The target is a GTPase from Oxalicibacterium faecigallinarum, possibly a single domain of it, and the binder is a 118-residue nanobody. The structures and binding effects described here all come from computation, not measurement.

Target sequence: MIPTTLVTGSSSFHRDTAILSQLDPALHTAIILEGLSDGRDVFPSPDVSRIQLHRIAAGCMCCTGNLVMRVTLNRLLRSKPDRLFISVANDLHLAQLRDVLMAPPYDQYLNLTDDLRLP

Starting design: QVQLVESGGGLVQAGGSLRLSCAASGSTSGISLMGWYRQAPGKQRDFLAVINRLGLTMYADSVKGRFTISRDNAKNTAYLQMNSLKVEDTAVYYCAALIITGSYHDYWGQGTQVTVSS

Predicted complex (target, then binder):
Amino acid sequence: MIPTTLVTGSSSFHRDTAILSQLDPALHTAIILEGLSDGRDVFPSPDVSRIQLHRIAAGCMCCTGNLVMRVTLNRLLRSKPDRLFISVANDLHLAQLRDVLMAPPYDQYLNLTDDLRLP
Amino acid sequence: QVQLVESGGGLVQAGGSLRLSCAASGSTSGISLMGWYRQAPGKQRDFLAVINRLGLTMYADSVKGRFTISRDNAKNTAYLQMNSLKVEDTAVYYCAALIITGSYHDYWGQGTQVTVSS
Repeated sequence: MIPTTLVTGSSSFHRDTAILSQLDPALHTAIILEGLSDGRDVFPSPDVSRIQLHRIAAGCMCCTGNLVMRVTLNRLLRSKPDRLFISVANDLHLAQLRDVLMAPPYDQYLNLTDDLRLP
Repeated sequence: QVQLVESGGGLVQAGGSLRLSCAASGSTSGISLMGWYRQAPGKQRDFLAVINRLGLTMYADSVKGRFTISRDNAKNTAYLQMNSLKVEDTAVYYCAALIITGSYHDYWGQGTQVTVSS
């Protein structure tokens, strides 16, 4: 089971830096980022090969039955990461996203932790 | 409160090297991330490098391979080793520190000038 943390609130810069502060270089970490970079992007091409970054356009995480999210999850699960962070640009559809992550097939692979909620 | 003081800036010829230091003082026990940014006149502040408490580093593509960030947790100090400097590296360099202990707080130094001459 992969510990999975939703990161919500504040700006993309604050969410990105909060994720970076939590990263363990000994772990293979997958990160899904929703939304636009505000020009202060802290996830350029990483020099750490154990980080797998996926970007999803704003609003696409919940559209069309969460299709983009499901495709992204299926791809990243093939690499069997040790940790997953999902940065959510706004929480209007957070409950729908939780329902996807807690339902089959993902409930067999993912273990949702407490959210990292930024003010 | 955290105070950040940068040092090590100055004038250097292209191809040269500089090492910047950022000393943190005050309530430093909660610093989870330290980083370096720079701002040239008339431009936005650019991300360069960050290092977390566990030593994970991340670099902007423009400086990868030339710049190295490191951290001495005992001294609450971050370093930026800058090699193979180019004229376009001329900027004010800022240190930043992030604390997440119930609230998100970022702190910034006053900056140190780096000037690279041809």

Numbering is sequential along each chain, not by an antibody scheme. The nanobody sits against a target helix and the loop after it. Binder Y37, L33, L98, I100 and Y104 line the helix between target F13 and S21, with Y104 hydrogen bonding to target T17. In CDR2, binder N52 hydrogen bonds to the backbone of target L20 and L23, L54 and L56 cover the target's L23 to P25 stretch, and M58 reaches target L20, F43 and P44. Each trial alters the best design so far, called the template.

For binding to the target, N52->M is predicted to be very harmful. The variant cannot be placed reliably. Methionine lacks the amide that bonds to the backbone of target L20 and L23, so an anchor is probably lost.

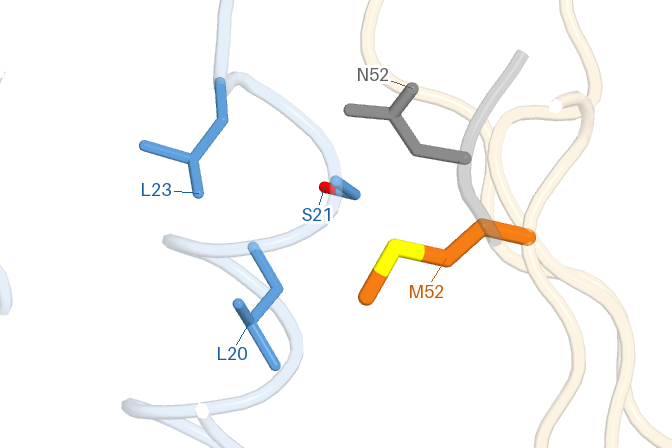
N52->M near target L20, S21 and L23, with the old side chain gray, the new one orange and target residues blue. The close-ups each come from a single predicted structure, whose polar contacts are dashed; the discussion ignores those that don't recur across predictions.

Judged against the template, L54->I confers much weaker predicted binding. Leucine rests on target D24 and P25, while the isoleucine variant finds no dependable position. Both are hydrophobic, so the trouble may be isoleucine's branching next to the backbone.

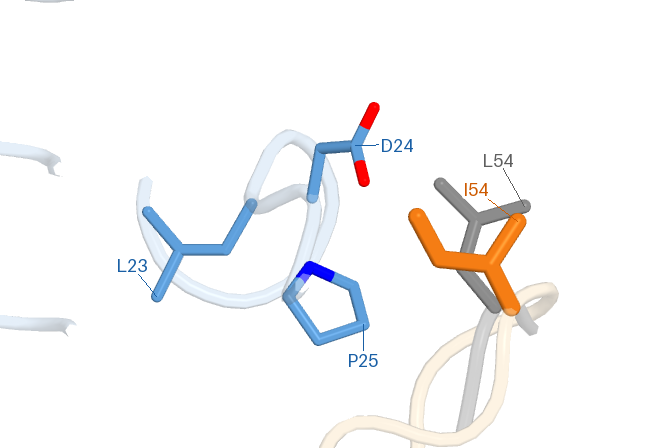
L54->I beside target L23, D24 and P25.

When L33->Q is introduced, predicted binding declines steeply. This CDR1 leucine lies against target T17, L20 and S21, and without it the docking is uncertain. A polar amide probably suits that partly greasy helix face poorly.

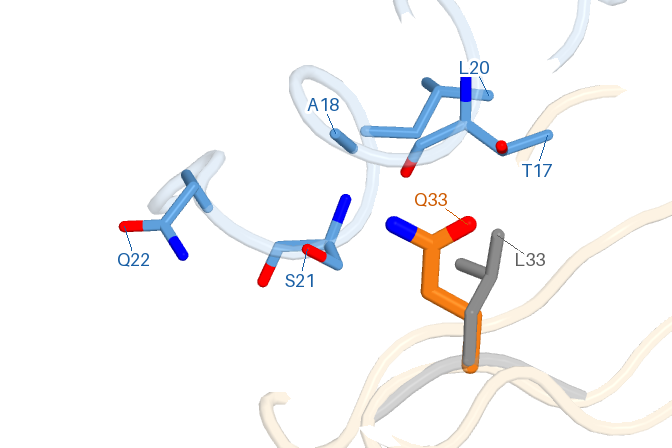
L33->Q, overlaid on the template's pose, near target T17, L20 and S21.

For N52->L, the computed call is strongly unfavorable. No trustworthy complex emerges. Leucine is about asparagine's size but cannot hydrogen bond to the target backbone, which suggests that polarity matters here.

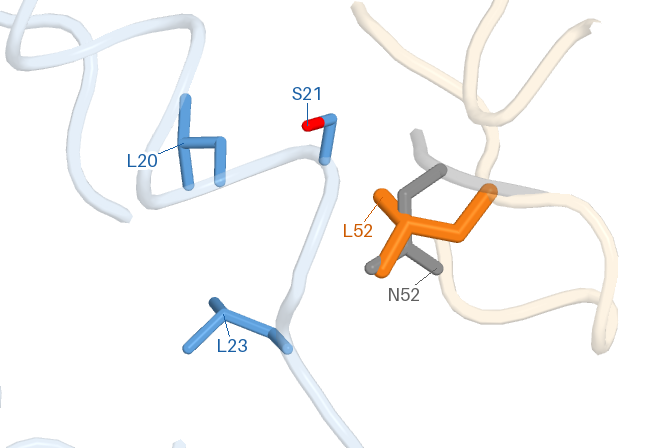
N52->L beside target L20, S21 and L23.

The L56->Q change is expected to hurt binding badly. Leucine touches target L23 and P25, and the glutamine variant has no clear placement. These nonpolar neighbors likely offer an amide little in return for shedding its water.

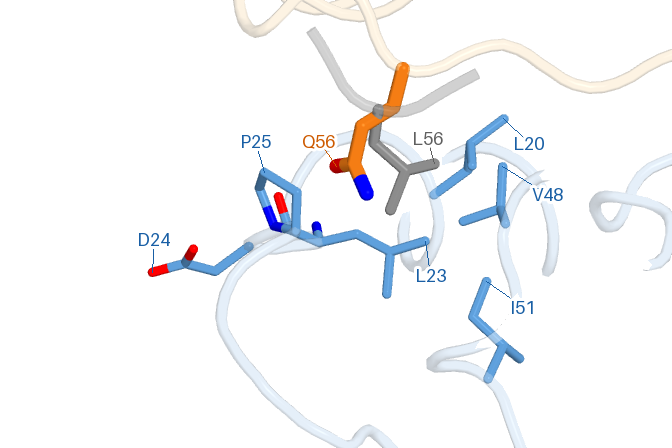
L56->Q among target L20, L23, P25 and V48.

For binding, L56->G is also predicted to be very harmful. The model again fails to settle. Glycine leaves no side chain to cover target L23 and P25, and may loosen CDR2 as well.

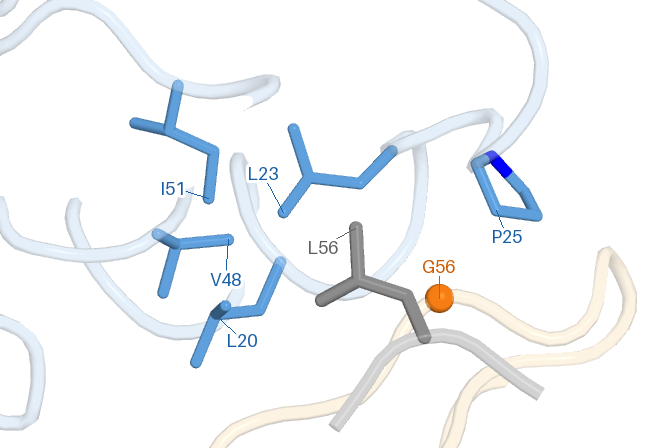
L56->G near target L23, P25 and V48.

Against the template, L33->I confers diminished predicted binding. Isoleucine still meets target T17, L20 and S21, but binder M58 loses target P44. The milder penalty compared with glutamine suggests that hydrophobicity helps, with leucine's shape fitting better.

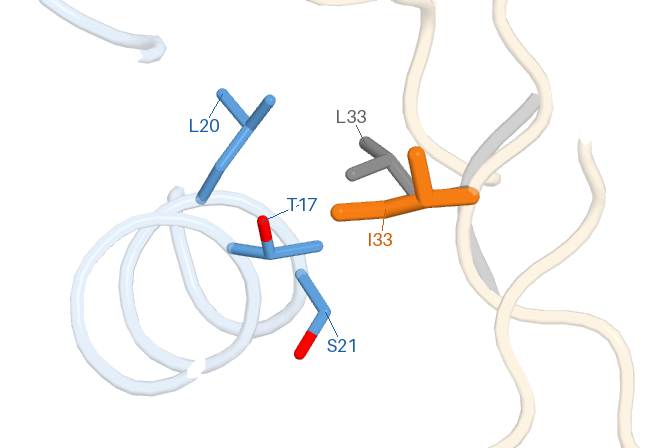
L33->I against target T17, L20 and S21.

When L33->H and Y104->T are introduced together, predicted binding falls sharply. The complex becomes too uncertain to read. The pair replaces both the leucine on the helix and the tyrosine that touches target H14 and bonds to T17, so the blame cannot be divided.

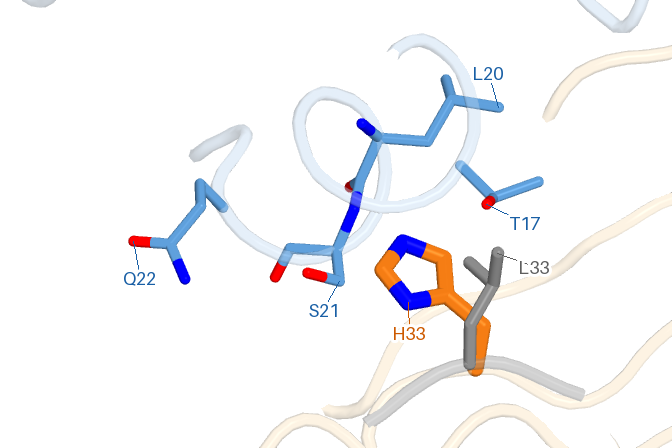
L33->H, overlaid on the template's pose, near target T17, L20 and S21.

For L33->R, the computed call is strongly unfavorable. There is no credible docking. A long, charged side chain probably cannot fit where leucine meets target T17, L20 and S21.

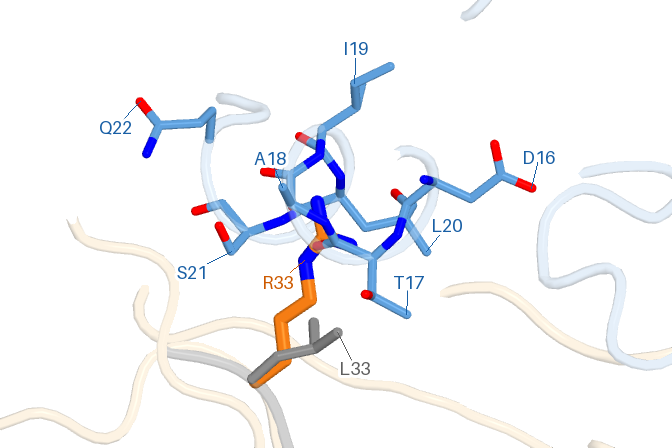
L33->R, overlaid on the template's pose, along target D16 to Q22.

The L54->Y change is predicted to help binding. Tyrosine keeps target D24 and P25 and adds L23, plausibly because its flat ring covers more of the loop without isoleucine's early branch. The pose also shifts: binder S32 gains target S21, L56 gains target P44, and M58 trades target P44 for F13. This design becomes the template, with binder Y104 now lying on target L118 and P119.

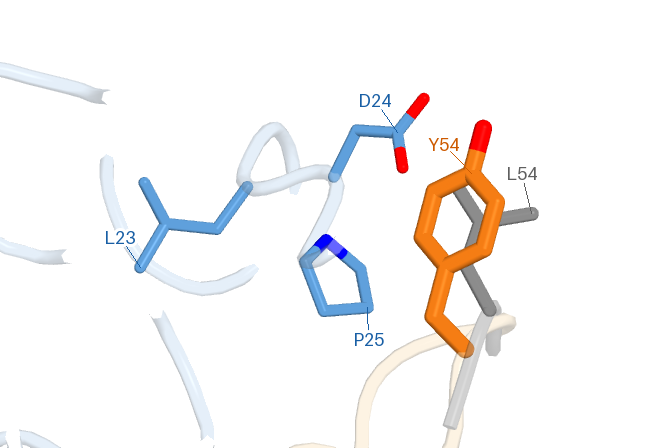
L54->Y against target L23, D24 and P25.

For binding, L56->A with Y104->F is predicted to be very harmful. Of target L23, P25 and P44, alanine retains only P25. Phenylalanine keeps target L118 and swaps P119 for H14, while binder V50 gains target L20 and S32 loses target S21. The shrunken contact at 56 is a likely cause, given the earlier trials there, but it is not isolated.

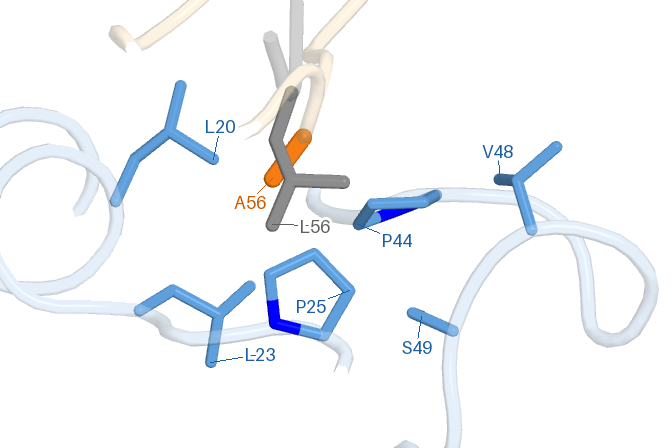
L56->A near target L23, P25 and P44.

Judged against the template, V50->I with Y104->F confers weaker predicted binding. In CDR2, valine only grazes target L20, whereas isoleucine contacts both T17 and L20. Phenylalanine keeps tyrosine's partners, target L118 and P119, and binder S32 again loses target S21. Extra contact does not guarantee improvement, and either change could be responsible.

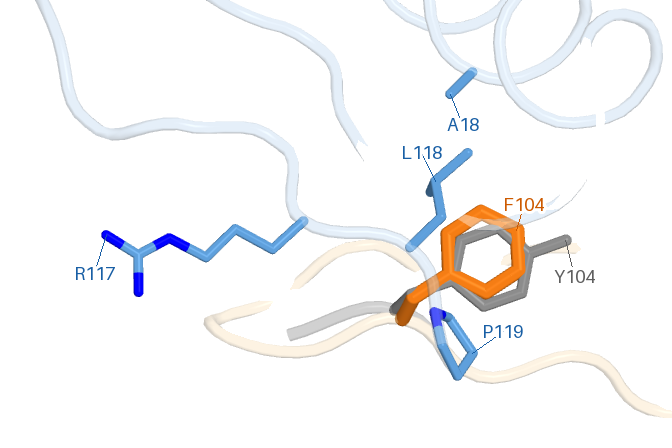
Y104->F near target R117, L118 and P119.

When H105->T is introduced, predicted binding holds about steady. Neither side chain at this CDR3 position makes lasting contact with the target, which probably explains the indifference, although binder N52 loses target S21. The template keeps histidine.

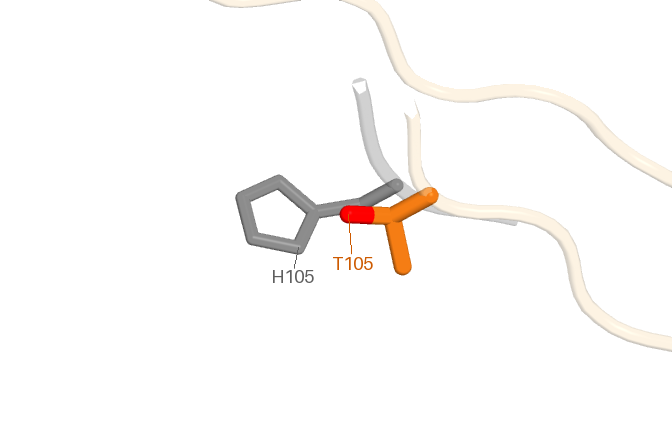
H105->T, with no target residue close enough to draw.

For L98->A with Y104->R, the computed call is favorable. By now leucine only brushes target S21, and alanine has no steady contact. Arginine keeps target L118, gives up P119, and hydrogen bonds to T17 and the backbone of H14. Binder N52 and M58 gain target L20, and M58 also gains D16, while binder S32 and N52 lose target S21 and M58 loses F13. Arginine's reach and polar tip offer an attractive explanation, but neither change is tested alone. Both enter the template.

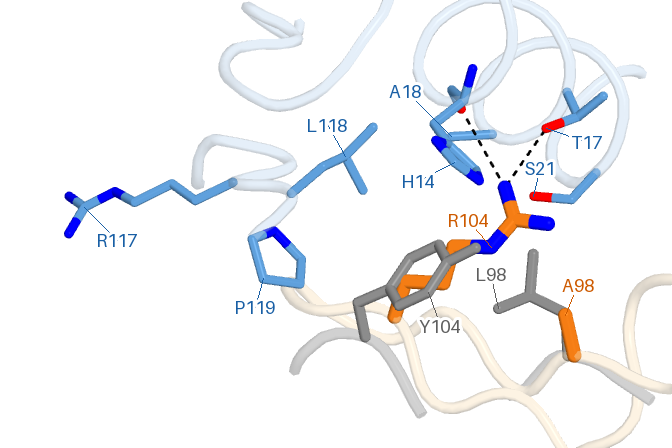
Y104->R and L98->A near target H14, T17, S21 and L118.

The G102->M change is predicted to be roughly neutral for binding. This CDR3 position keeps its backbone-to-backbone hydrogen bond with target R117, and methionine adds contact with D114. An uncharged side chain seems to gain little from that aspartate, and glycine stays.

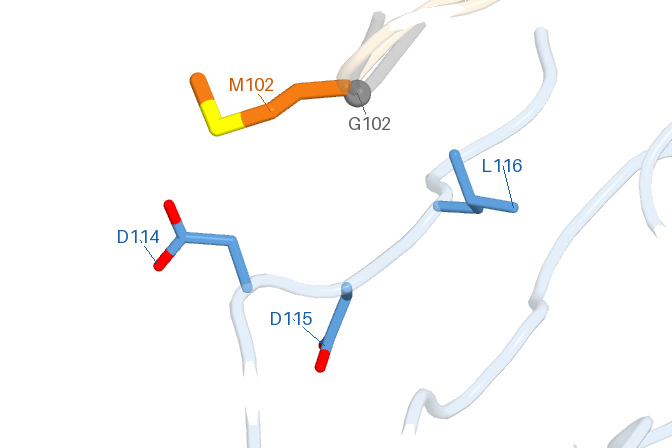
G102->M beside target D114, D115 and L116.

For binding, G102->R is predicted to be beneficial. Arginine also preserves the backbone bond to target R117 and touches D114, but it forms a salt bridge with that aspartate too. The comparison with methionine points to charge as the useful feature. The change joins the template.

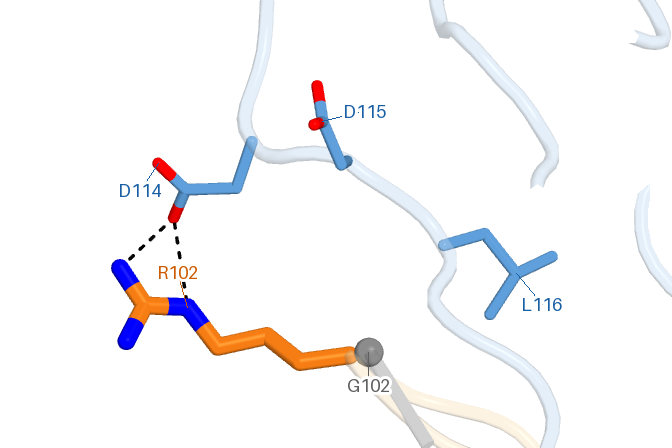
G102->R beside target D114, D115 and L116.

Against the template, S103->G confers essentially no change in predicted binding. This CDR3 serine only skims target L116 and R117, and glycine skims R117 alone, so there seems little to lose. Serine stays.

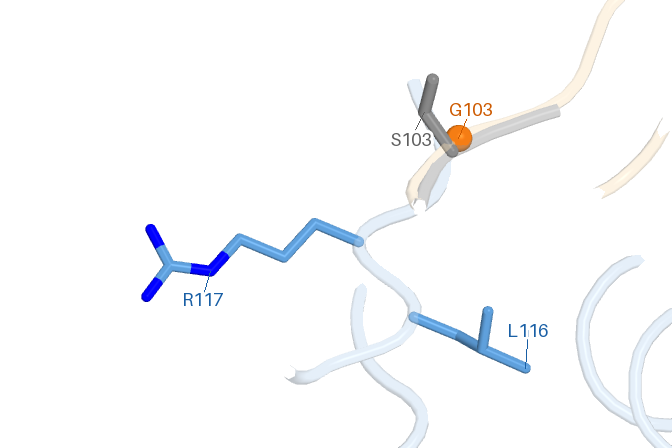
S103->G near target L116 and R117.

The best design overall carries L54->Y, L98->A, G102->R and Y104->R. It is predicted to bind far better than the start, with a confidently modelled interface.

Final design: QVQLVESGGGLVQAGGSLRLSCAASGSTSGISLMGWYRQAPGKQRDFLAVINRYGLTMYADSVKGRFTISRDNAKNTAYLQMNSLKVEDTAVYYCAAAIITRSRHDYWGQGTQVTVSS

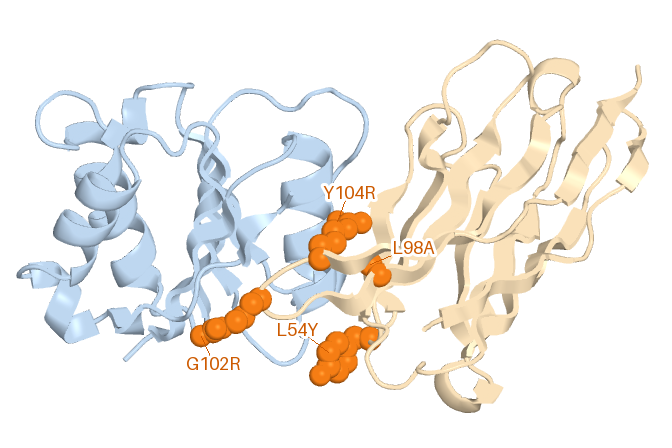
The final complex, with the target pale blue, the binder pale orange and side chains that differ from the start as orange spheres.

The predictions favor a hydrophobic core on the target's helix and following loop, held by well-placed polar bonds. Binder position 33 prefers leucine against target T17, L20 and S21, and 52 prefers asparagine for the backbone of target L20 and L23. Along the target's L23 to P25 stretch, tyrosine is favored at binder 54 and leucine at 56. Binder Y37 and F47 on target F13, M58 around target L20 and F43, and I100 on target A18 and L116 complete the surface, though none is varied here.

In CDR3, the predictions favor arginine at 102 to pair with target D114. Arginine at 104, reaching target H14 and T17, is supported only alongside alanine at 98, while 103 and 105 tolerate the changes tried. The things to avoid are polar or charged residues at 33, hydrophobic replacements at 52, small or polar residues at 56, and isoleucine in place of leucine at 33 or 54.